# A nanobody against arsenate reductase: reviewing the interface

This site on arsenate reductase from Betaproteobacteria poses a problem of mixed chemistry. Aspartates and a lysine lie among valines, prolines and glutamines, spread over helices and loops. A binder has to cover the nonpolar surface while leaving the polar groups either a partner or access to water.

Target sequence: MSTSATTVTLYGIPNCDTVKKARTWLDTNGIAYTFHDFKKAGLDAAQVNAWLKDVPWDVLVNRKGTTWRALSDVRKAAIIDNASATALMLESPSVIKRPVLQRHDGQPTQVGFSDVLYQQFFAIQS

Starting nanobody (VHH, 126 residues): QVQLQESGGGLVQAGGSLRLSCAASGSILSTRPTGWYRQAPGKEREFVAGIILLGGTNYADSVKGRFTISRDNAKNTVYLQMNSLKPEDTAVYYCAVSRYLSFETDYFRERYMSYWGQGTQVTVSS

Modelled complex:
Amino acid sequence: MSTSATTVTLYGIPNCDTVKKARTWLDTNGIAYTFHDFKKAGLDAAQVNAWLKDVPWDVLVNRKGTTWRALSDVRKAAIIDNASATALMLESPSVIKRPVLQRHDGQPTQVGFSDVLYQQFFAIQS
Amino acid sequence: QVQLQESGGGLVQAGGSLRLSCAASGSILSTRPTGWYRQAPGKEREFVAGIILLGGTNYADSVKGRFTISRDNAKNTVYLQMNSLKPEDTAVYYCAVSRYLSFETDYFRERYMSYWGQGTQVTVSS
């Protein structure tokens, strides 16, 4: 059984329903985690680039959300790669699909929440 | 590590049927988003069908109504049922699996697939 010192980090905004559900699931299942409120604490390029190693930018950027839809057509057309998506996410963190979940143990970053997603992801051993 | 093994390929006459199987090591990996792709001689590899964690599916237009992707969680296996086969379905068929559990049905771009099988030949004679 793995005994690695895995640090679980959950990123999001505390008012978001999916973030609340994810936090409740982690608490109920006895999984310790650090919550990073990216509106209060901000984000840096290193954090976003770490997510992008695992998650395609067009999965991570919530193009169905109001923040994306409020962008001009010119600005939307300019988001074409990791670099342009990173710049957008740092400028407008509300565009990021929430929550973002990292295990820091070699397992890939996940975005969003469902009971099934978390049950399956945390069944994977480090 | 995930290892994928396709089976069920072979020679079949036009109008016939085949069922391809993709077996993965480790039971948790059978719930991962899984896609079938194919590559005909002299052509680019193309998406055929995909199934995501919650059971949603997507199909290439050329196979809709003829091919069905399904998953048997008890057997840790994903299937591609191919009916009404045509000579243009002749190709090497590959299964591929994503590291990202939160895939959407429109995310089956081949560069987002993390693990690939070695392929199984399907030949449809006229």
């Amino acid at each position: 059984m793995s005994t690695s010192a895995t640090t679980v980090t959950l990123y999001g905004i505390p008012n978001c329903d999916t973030v609340k559900k994810a936090r409740t699931w982690l608490d109920t299942n006895g999984i310790a985690y650090t919550f990073h409120d990216f509106k209060k604490a901000g984000l840096d390029a290193a954090q976003v680039n770490a997510w992008l190693k695992d998650v395609p930018w067009d999965v991570l950027v919530n193009r169905k959300g109001t923040t994306w839809r409020a962008l001009s057509d010119v600005r939307k057309a300019a988001i074409i790669d990791n670099a342009s998506a990173t710049a957008l996410m740092l400028e407008s963190p509300s565009v990021i699909k929430r929550p973002v979940l990292q295990r820091h143990d070699g397992q890939p970053t996940q975005v969003g929440f469902s009971d099934v997603l978390y049950q399956q992801f945390f069944a994977i051993q480090s | 590590q995930v290892q994928l093994q396709e089976s069920g390929g072979g020679l079949v006459q036009a109008g016939g049927s085949l069922r391809l199987s993709c077996a993965a090591s480790g039971s948790i990996l059978s719930t991962r988003p899984t896609g079938w792709y194919r590559q005909a001689p002299g052509k680019e590899r193309e998406f055929v069908a995909g199934i995501i964690l919650l059971g949603g599916t997507n199909y290439a237009d050329s196979v809709k109504g003829r091919f069905t992707i399904s998953r048997d969680n008890a057997k840790n296996t994903v299937y591609l049922q191919m009916n009404s086969l045509k000579p243009e379905d002749t190709a090497v068929y590959y299964c591929a699996v994503s590291r990202y559990l939160s895939f959407e049905t429109d995310y089956f771009r081949e560069r987002y697939m993390s693990y690939w099988g070695q392929g199984t030949q399907v030949t449809v004679s006229s």

Every structure and binding verdict here comes from computation, not experiment. Numbering runs sequentially along each chain rather than by an antibody scheme. All mutations are in the binder, and each candidate is compared with the working design, the best so far.

## CDR3 at the acidic edge

The first candidate combines R99->D and Y100->R in CDR3, and comes out far behind in the prediction. In the starting design, R99 forms a salt bridge with target D54, while Y100 lies against target D54, V55 and P56. The candidate has no reliable pose, but an aspartate facing another aspartate and the loss of an aromatic ring are both plausible costs.

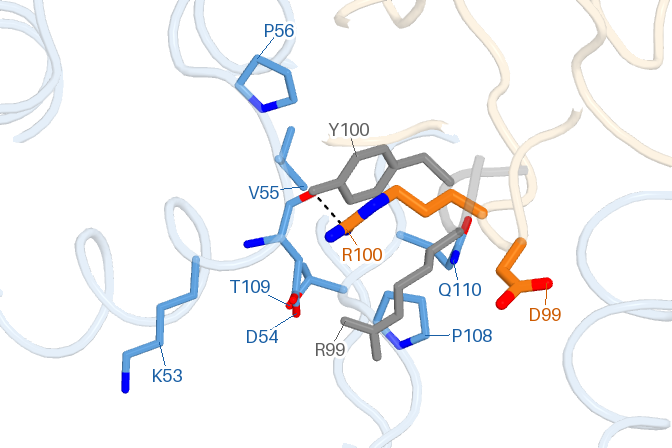
Y100->R and R99->D near target D54, V55, P56 and P108, with old side chains gray, new ones orange and target residues blue. In every panel, a dashed line is a polar contact in that particular model; some don't hold up in repeat predictions, and the text doesn't count them.

Pairing Y100->K with S102->N is predicted to destabilize the complex severely. The original Y100 and S102 hydrogen-bond to the target backbone at D54 and V111, respectively. Their replacements cannot be placed with confidence, and neither can be blamed alone.

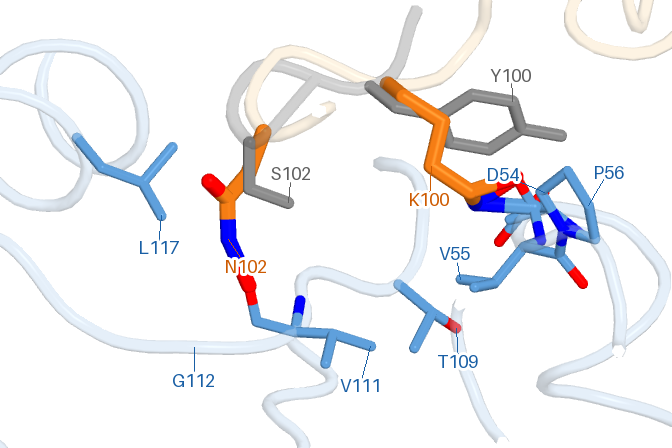
Y100->K and S102->N beside target D54, P56 and V111.

With T31->V in CDR1 and Y100->W and F103->L in CDR3, predicted binding is about level. V31 keeps the packing against target Q120 but lacks threonine's hydrogen-bonding hydroxyl. W100 rests on target V55 and V59, and position 103 has no steady partner before or after. Binder R111 takes over R109's salt bridge to target D58, while R99 loses its hydrogen bonds to target G106 and Q110. The starting design stays.

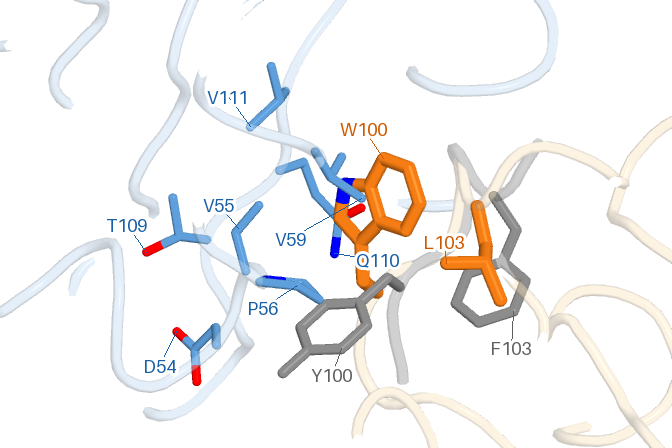
Y100->W and F103->L, shown with target V55, P56, V59 and Q110.

Making just T31->V and Y100->W is predicted to stabilize the complex, and this becomes the working design. V31 again meets target Q120, and W100 covers target P56 and V59, although R99 loses the same hydrogen bonds. The broad indole may suit this nonpolar patch, but the two mutations share the credit. Comparison with the previous candidate suggests that F103->L cancels the gain in this background.

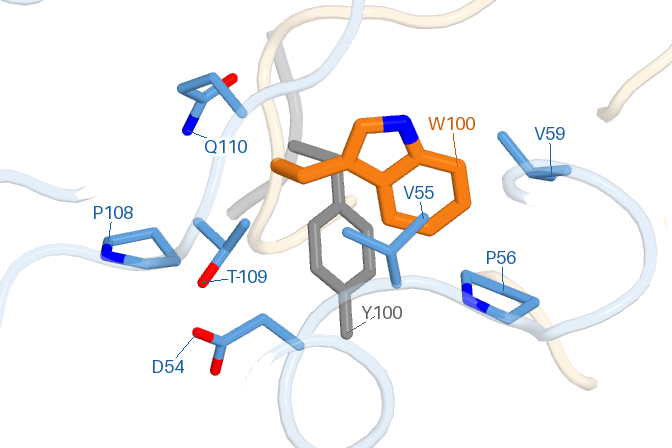
Y100->W beside target D54, V55, P56 and V59.

## The hydrophobic helix face

The combination of L29->F in CDR1, G55->D in CDR2 and F103->L leaves predicted binding essentially unchanged and is not kept. Binder positions 29 and 55 make no lasting contact in either form. L103 now reaches target V116 and L117, while binder S102 loses its hydrogen bond and packing with target V111, perhaps an even trade.

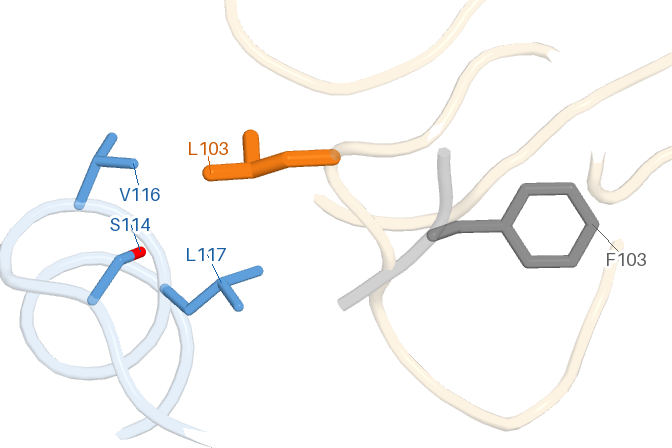
F103->L near target S114, V116 and L117, with the old binder overlaid on the new pose.

A candidate carrying only L101->I is predicted to bind worse. Isoleucine meets the same target residues, Q110, L117 and F121, and keeps the backbone hydrogen bond to Q110. However, neighboring S102 lets go of target V111 as F103 gains contact with target L117. Branching closer to the backbone may make isoleucine a poorer fit despite its equal size.

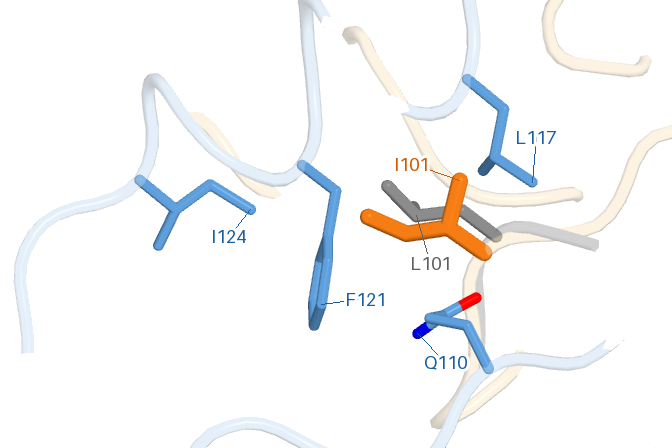
L101->I among target Q110, L117 and F121.

Together, L53->I and L54->K in CDR2 and Y112->S in CDR3 come out behind in the prediction. I53 keeps target V116 and exchanges L117 for Q120. K54 gives up leucine's packing on target V116 and only grazes S114. S112 just brushes target P56, where tyrosine covered P56, D58 and V59 and hydrogen-bonded to D58. Thinner packing in both regions is a likely cause.

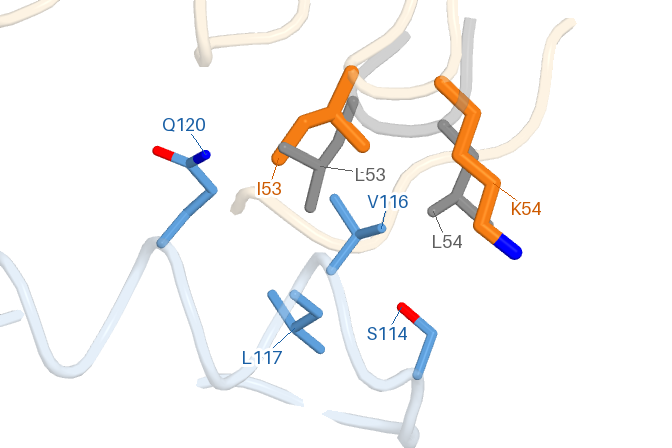
L53->I and L54->K facing target S114, V116, L117 and Q120.

V31->L with S102->W is predicted to destabilize the complex. In the working design, V31 touches target Q120 and the small S102 sits against target V111, bonding to its backbone. Both replacements add bulk, so crowding is possible, but there is no dependable pose to confirm it.

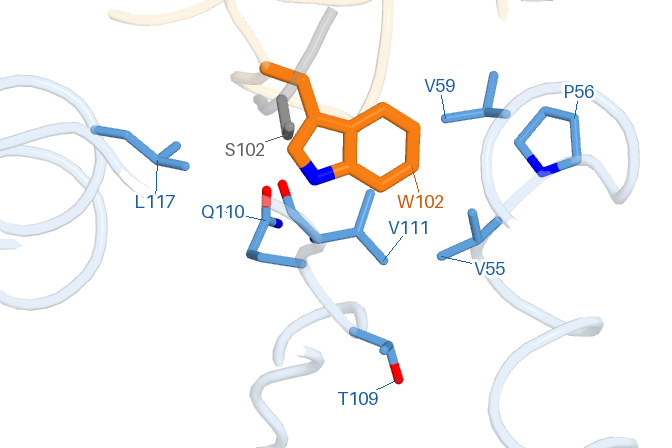
S102->W with target T109, Q110, V111 and L117.

## The CDR3 rim and neighboring loop positions

The CDR3 mutations E104->L, Y107->R and R111->I put the next candidate far behind in the prediction. They remove E104, which pairs with target K64 and K97, R111, which pairs with target D58, and Y107, which rests on target V59 and hydrogen-bonds to K97. The new arrangement is uncertain, though losing salt bridges while adding positive charge near a lysine could well be costly.

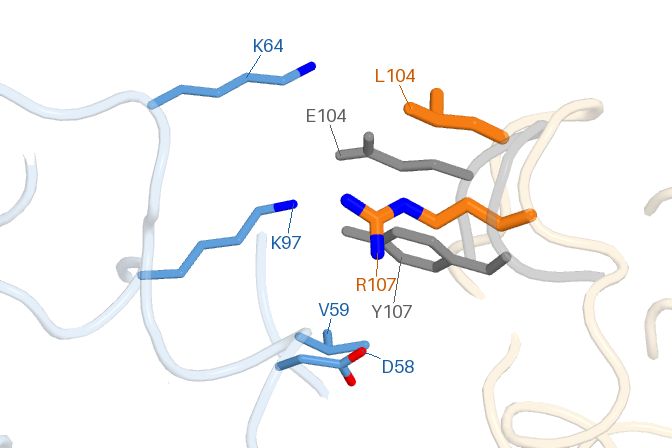
Y107->R and E104->L near target D58, V59, K64 and K97.

Combining I52->V in CDR2 with S98->R and F103->L is predicted to stabilize the complex greatly, and all three enter the working design. Only L103 makes steady contact, against target V116. Elsewhere, binder V31 gains packing on target I124, and binder R32 and R99 hydrogen-bond to target Q107 and the G106 backbone, respectively, while S102 releases target V111. Earlier candidates containing F103->L show no gain, so V52 or R98 may help indirectly by adjusting the loops, but no mutation is isolated.

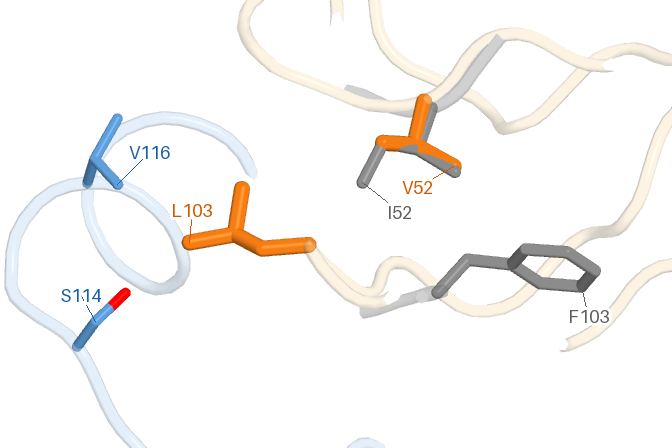
F103->L and I52->V with target S114 and V116, the old binder superimposed on the new pose.

With L101->M, S102->Y and Y107->F, the nanobody is predicted to bind much worse. M101 retains leucine's partners, and Y102 adds packing on target K97, V111 and G112. F107 stays on target V59 but has no hydroxyl to offer K97. Binder R99 and W100 lose hydrogen bonds to the target backbone, and R109 loses a salt bridge to target D58. The added packing apparently fails to repay these polar losses.

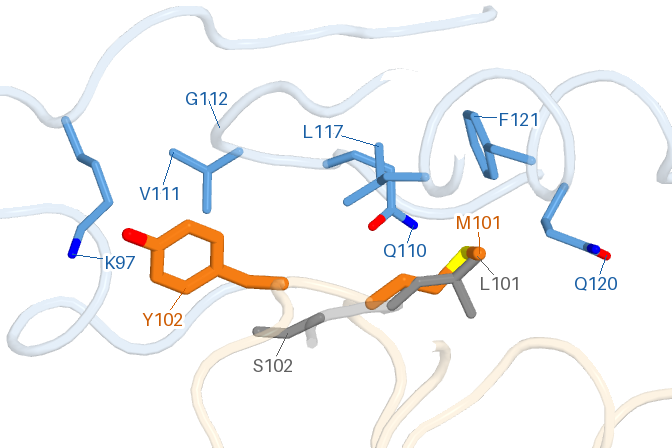
L101->M and S102->Y among target K97, Q110, V111, G112 and L117.

On its own, G56->R in CDR2 comes out ahead in the prediction and is carried forward. Neither glycine nor arginine has a steady target partner here, so the contacts do not explain the gain.

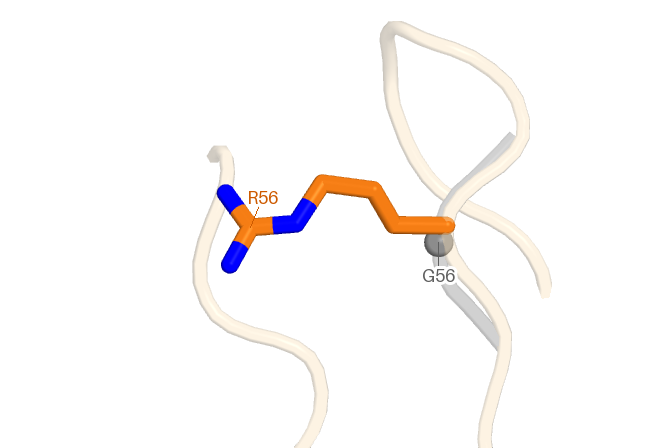
G56->R in the binder, with no target residue near enough to draw.

## Nonpolar and charged contacts across the loops

L53->N together with Y107->F is predicted to destabilize the complex substantially. Where L53 lies against target L117 and Q120, the smaller, polar asparagine only skims Q120, and F107 scarcely reaches target V59. Binder R32 and L54 gain packing, but V31 leaves target Q120 and W100 loses its bond to the target D54 backbone. Reduced nonpolar coverage at either mutated position could be responsible.

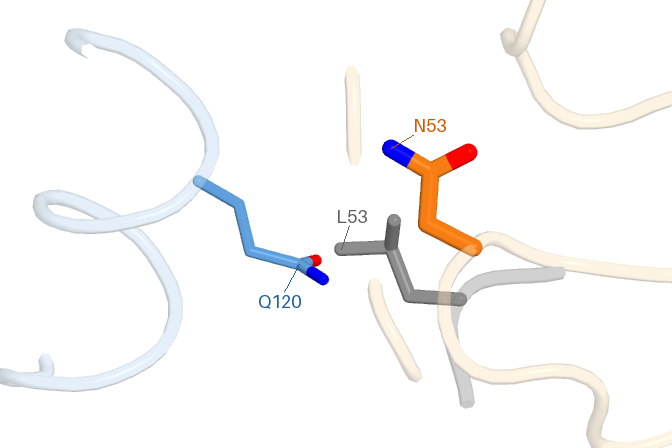
L53->N beside target Q120, with the old binder overlaid on the new pose.

A candidate with R99->K, L101->P and R109->K falls far behind in the prediction. No trustworthy pose emerges, leaving the old contacts as the guide. L101 nestles among target Q110, L117, Q120 and F121, and its backbone hydrogen-bonds to Q110. Proline lacks an amide hydrogen and restricts the backbone, so it could upset both roles. The lysines preserve charge, but K99 may not reproduce arginine's links to target D54 and G106. R109 has only a glancing contact with target D58 to lose.

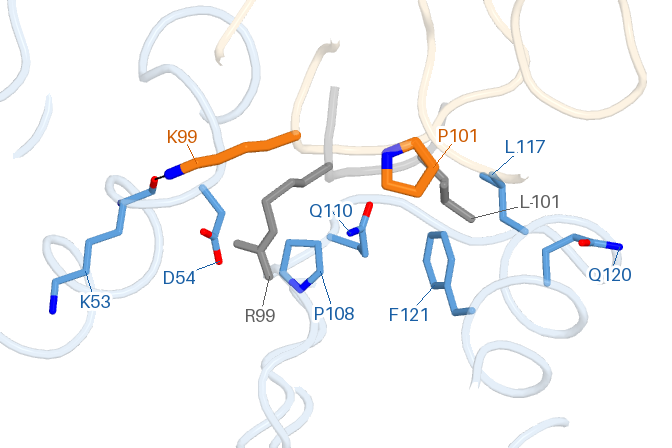
L101->P and R99->K near target D54, P108, Q110, L117 and F121.

Introducing R32->I in CDR1 with R99->I and W100->V gives a nanobody predicted to bind far worse. I32 loses arginine's contacts with target Q107 and I124. I99 touches target D54 and P108 but cannot form the salt bridge, and V100 retains only target V55 from tryptophan's footprint. The pose also shifts, drawing binder L103 away from target V116. Short hydrophobic side chains seem unable to replace the reach and polar bonding of the originals.

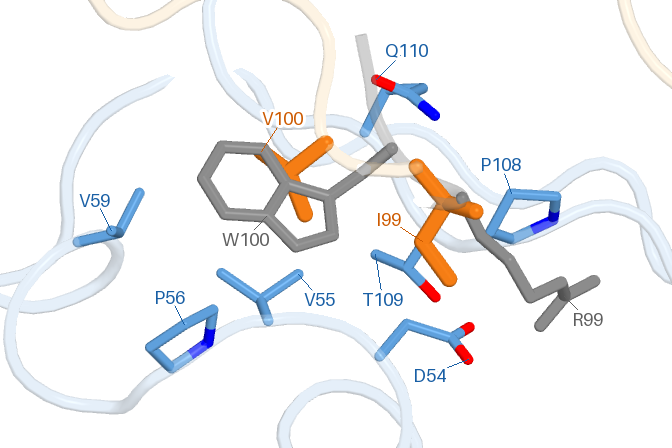
W100->V and R99->I beside target D54, V55, P56, V59 and P108.

When R32->I is paired with R111->Y instead, the candidate comes out behind in the prediction. I32 again has no steady partner, and Y111 trades the salt bridge to target D58 for packing on P56. Binder R99 and W100 also lose their hydrogen bonds to the target backbone. The missing polar interactions probably matter, though neither arginine is tested alone.

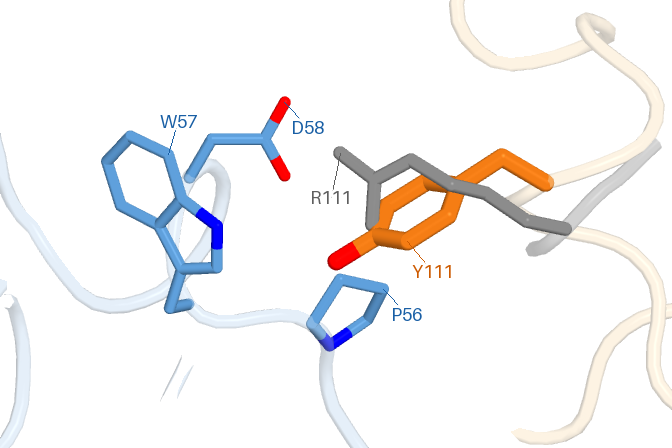
R111->Y next to target P56, W57 and D58.

The single mutation L53->H is predicted to destabilize the complex sharply. Histidine keeps target Q120 but moves from L117 to V116, while binder L103 picks up L117. Across the interface, W100 loses its packing on target V55 and its bond to the D54 backbone. A flat, polar ring seems to fit this helix poorly, with effects that spread beyond CDR2.

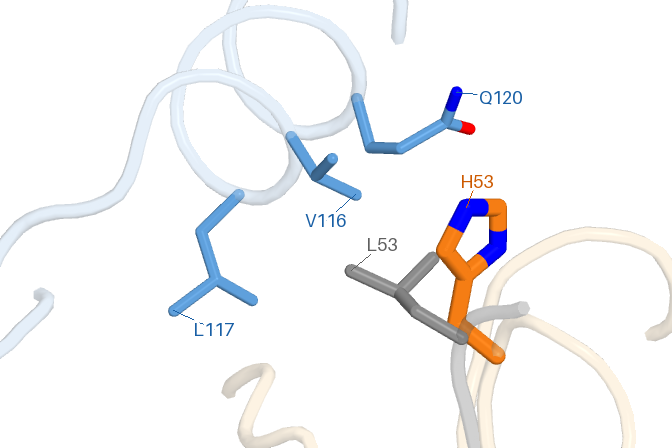
L53->H against target V116, L117 and Q120.

## The interface as a whole

The best design overall carries T31->V, I52->V, G56->R, S98->R, Y100->W and F103->L. It is predicted to bind far better than the start, with a confidently modelled interface.

Final sequence: QVQLQESGGGLVQAGGSLRLSCAASGSILSVRPTGWYRQAPGKEREFVAGIVLLGRTNYADSVKGRFTISRDNAKNTVYLQMNSLKPEDTAVYYCAVRRWLSLETDYFRERYMSYWGQGTQVTVSS

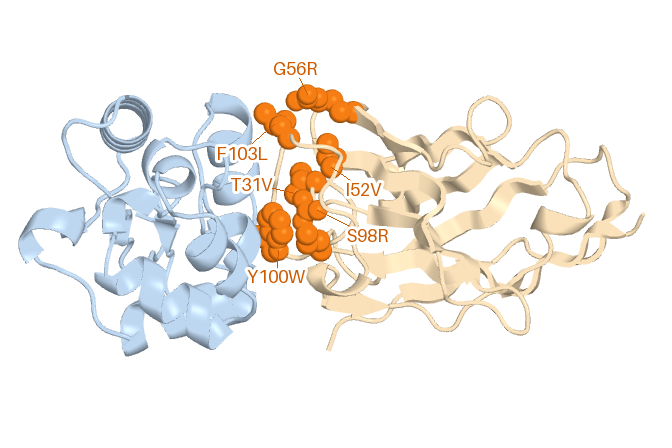
The final complex, with the target pale blue, the binder pale orange and side chains that differ from the start as orange spheres.

The predictions favor aliphatic side chains over the target surface formed by V116, L117, Q120, F121 and I124, supplied by binder V31, L53, L54, L101 and L103. The evidence is most direct for leucine at 53 and 101, where histidine and isoleucine, respectively, each fall behind as single mutations. Over target V55, P56 and V59, the favored cover is aromatic: binder W100, Y107 and Y112.

Around these patches, the models favor long polar side chains, with binder R99 and R111 pairing with target D54 and D58, and R32 bonding to target Q107. Binder V52, R56 and R98 are worth retaining, although contacts do not explain their roles and only R56 is tested alone.

The predictions argue against polar replacements for the CDR2 leucines, charged or small residues at binder position 100, proline at 101, bulky rings at 102, and trading salt bridges for hydrophobic contact. Most of these cautions rest on combined mutations, but together they favor closely fitted nonpolar packing with the surrounding polar partnerships intact.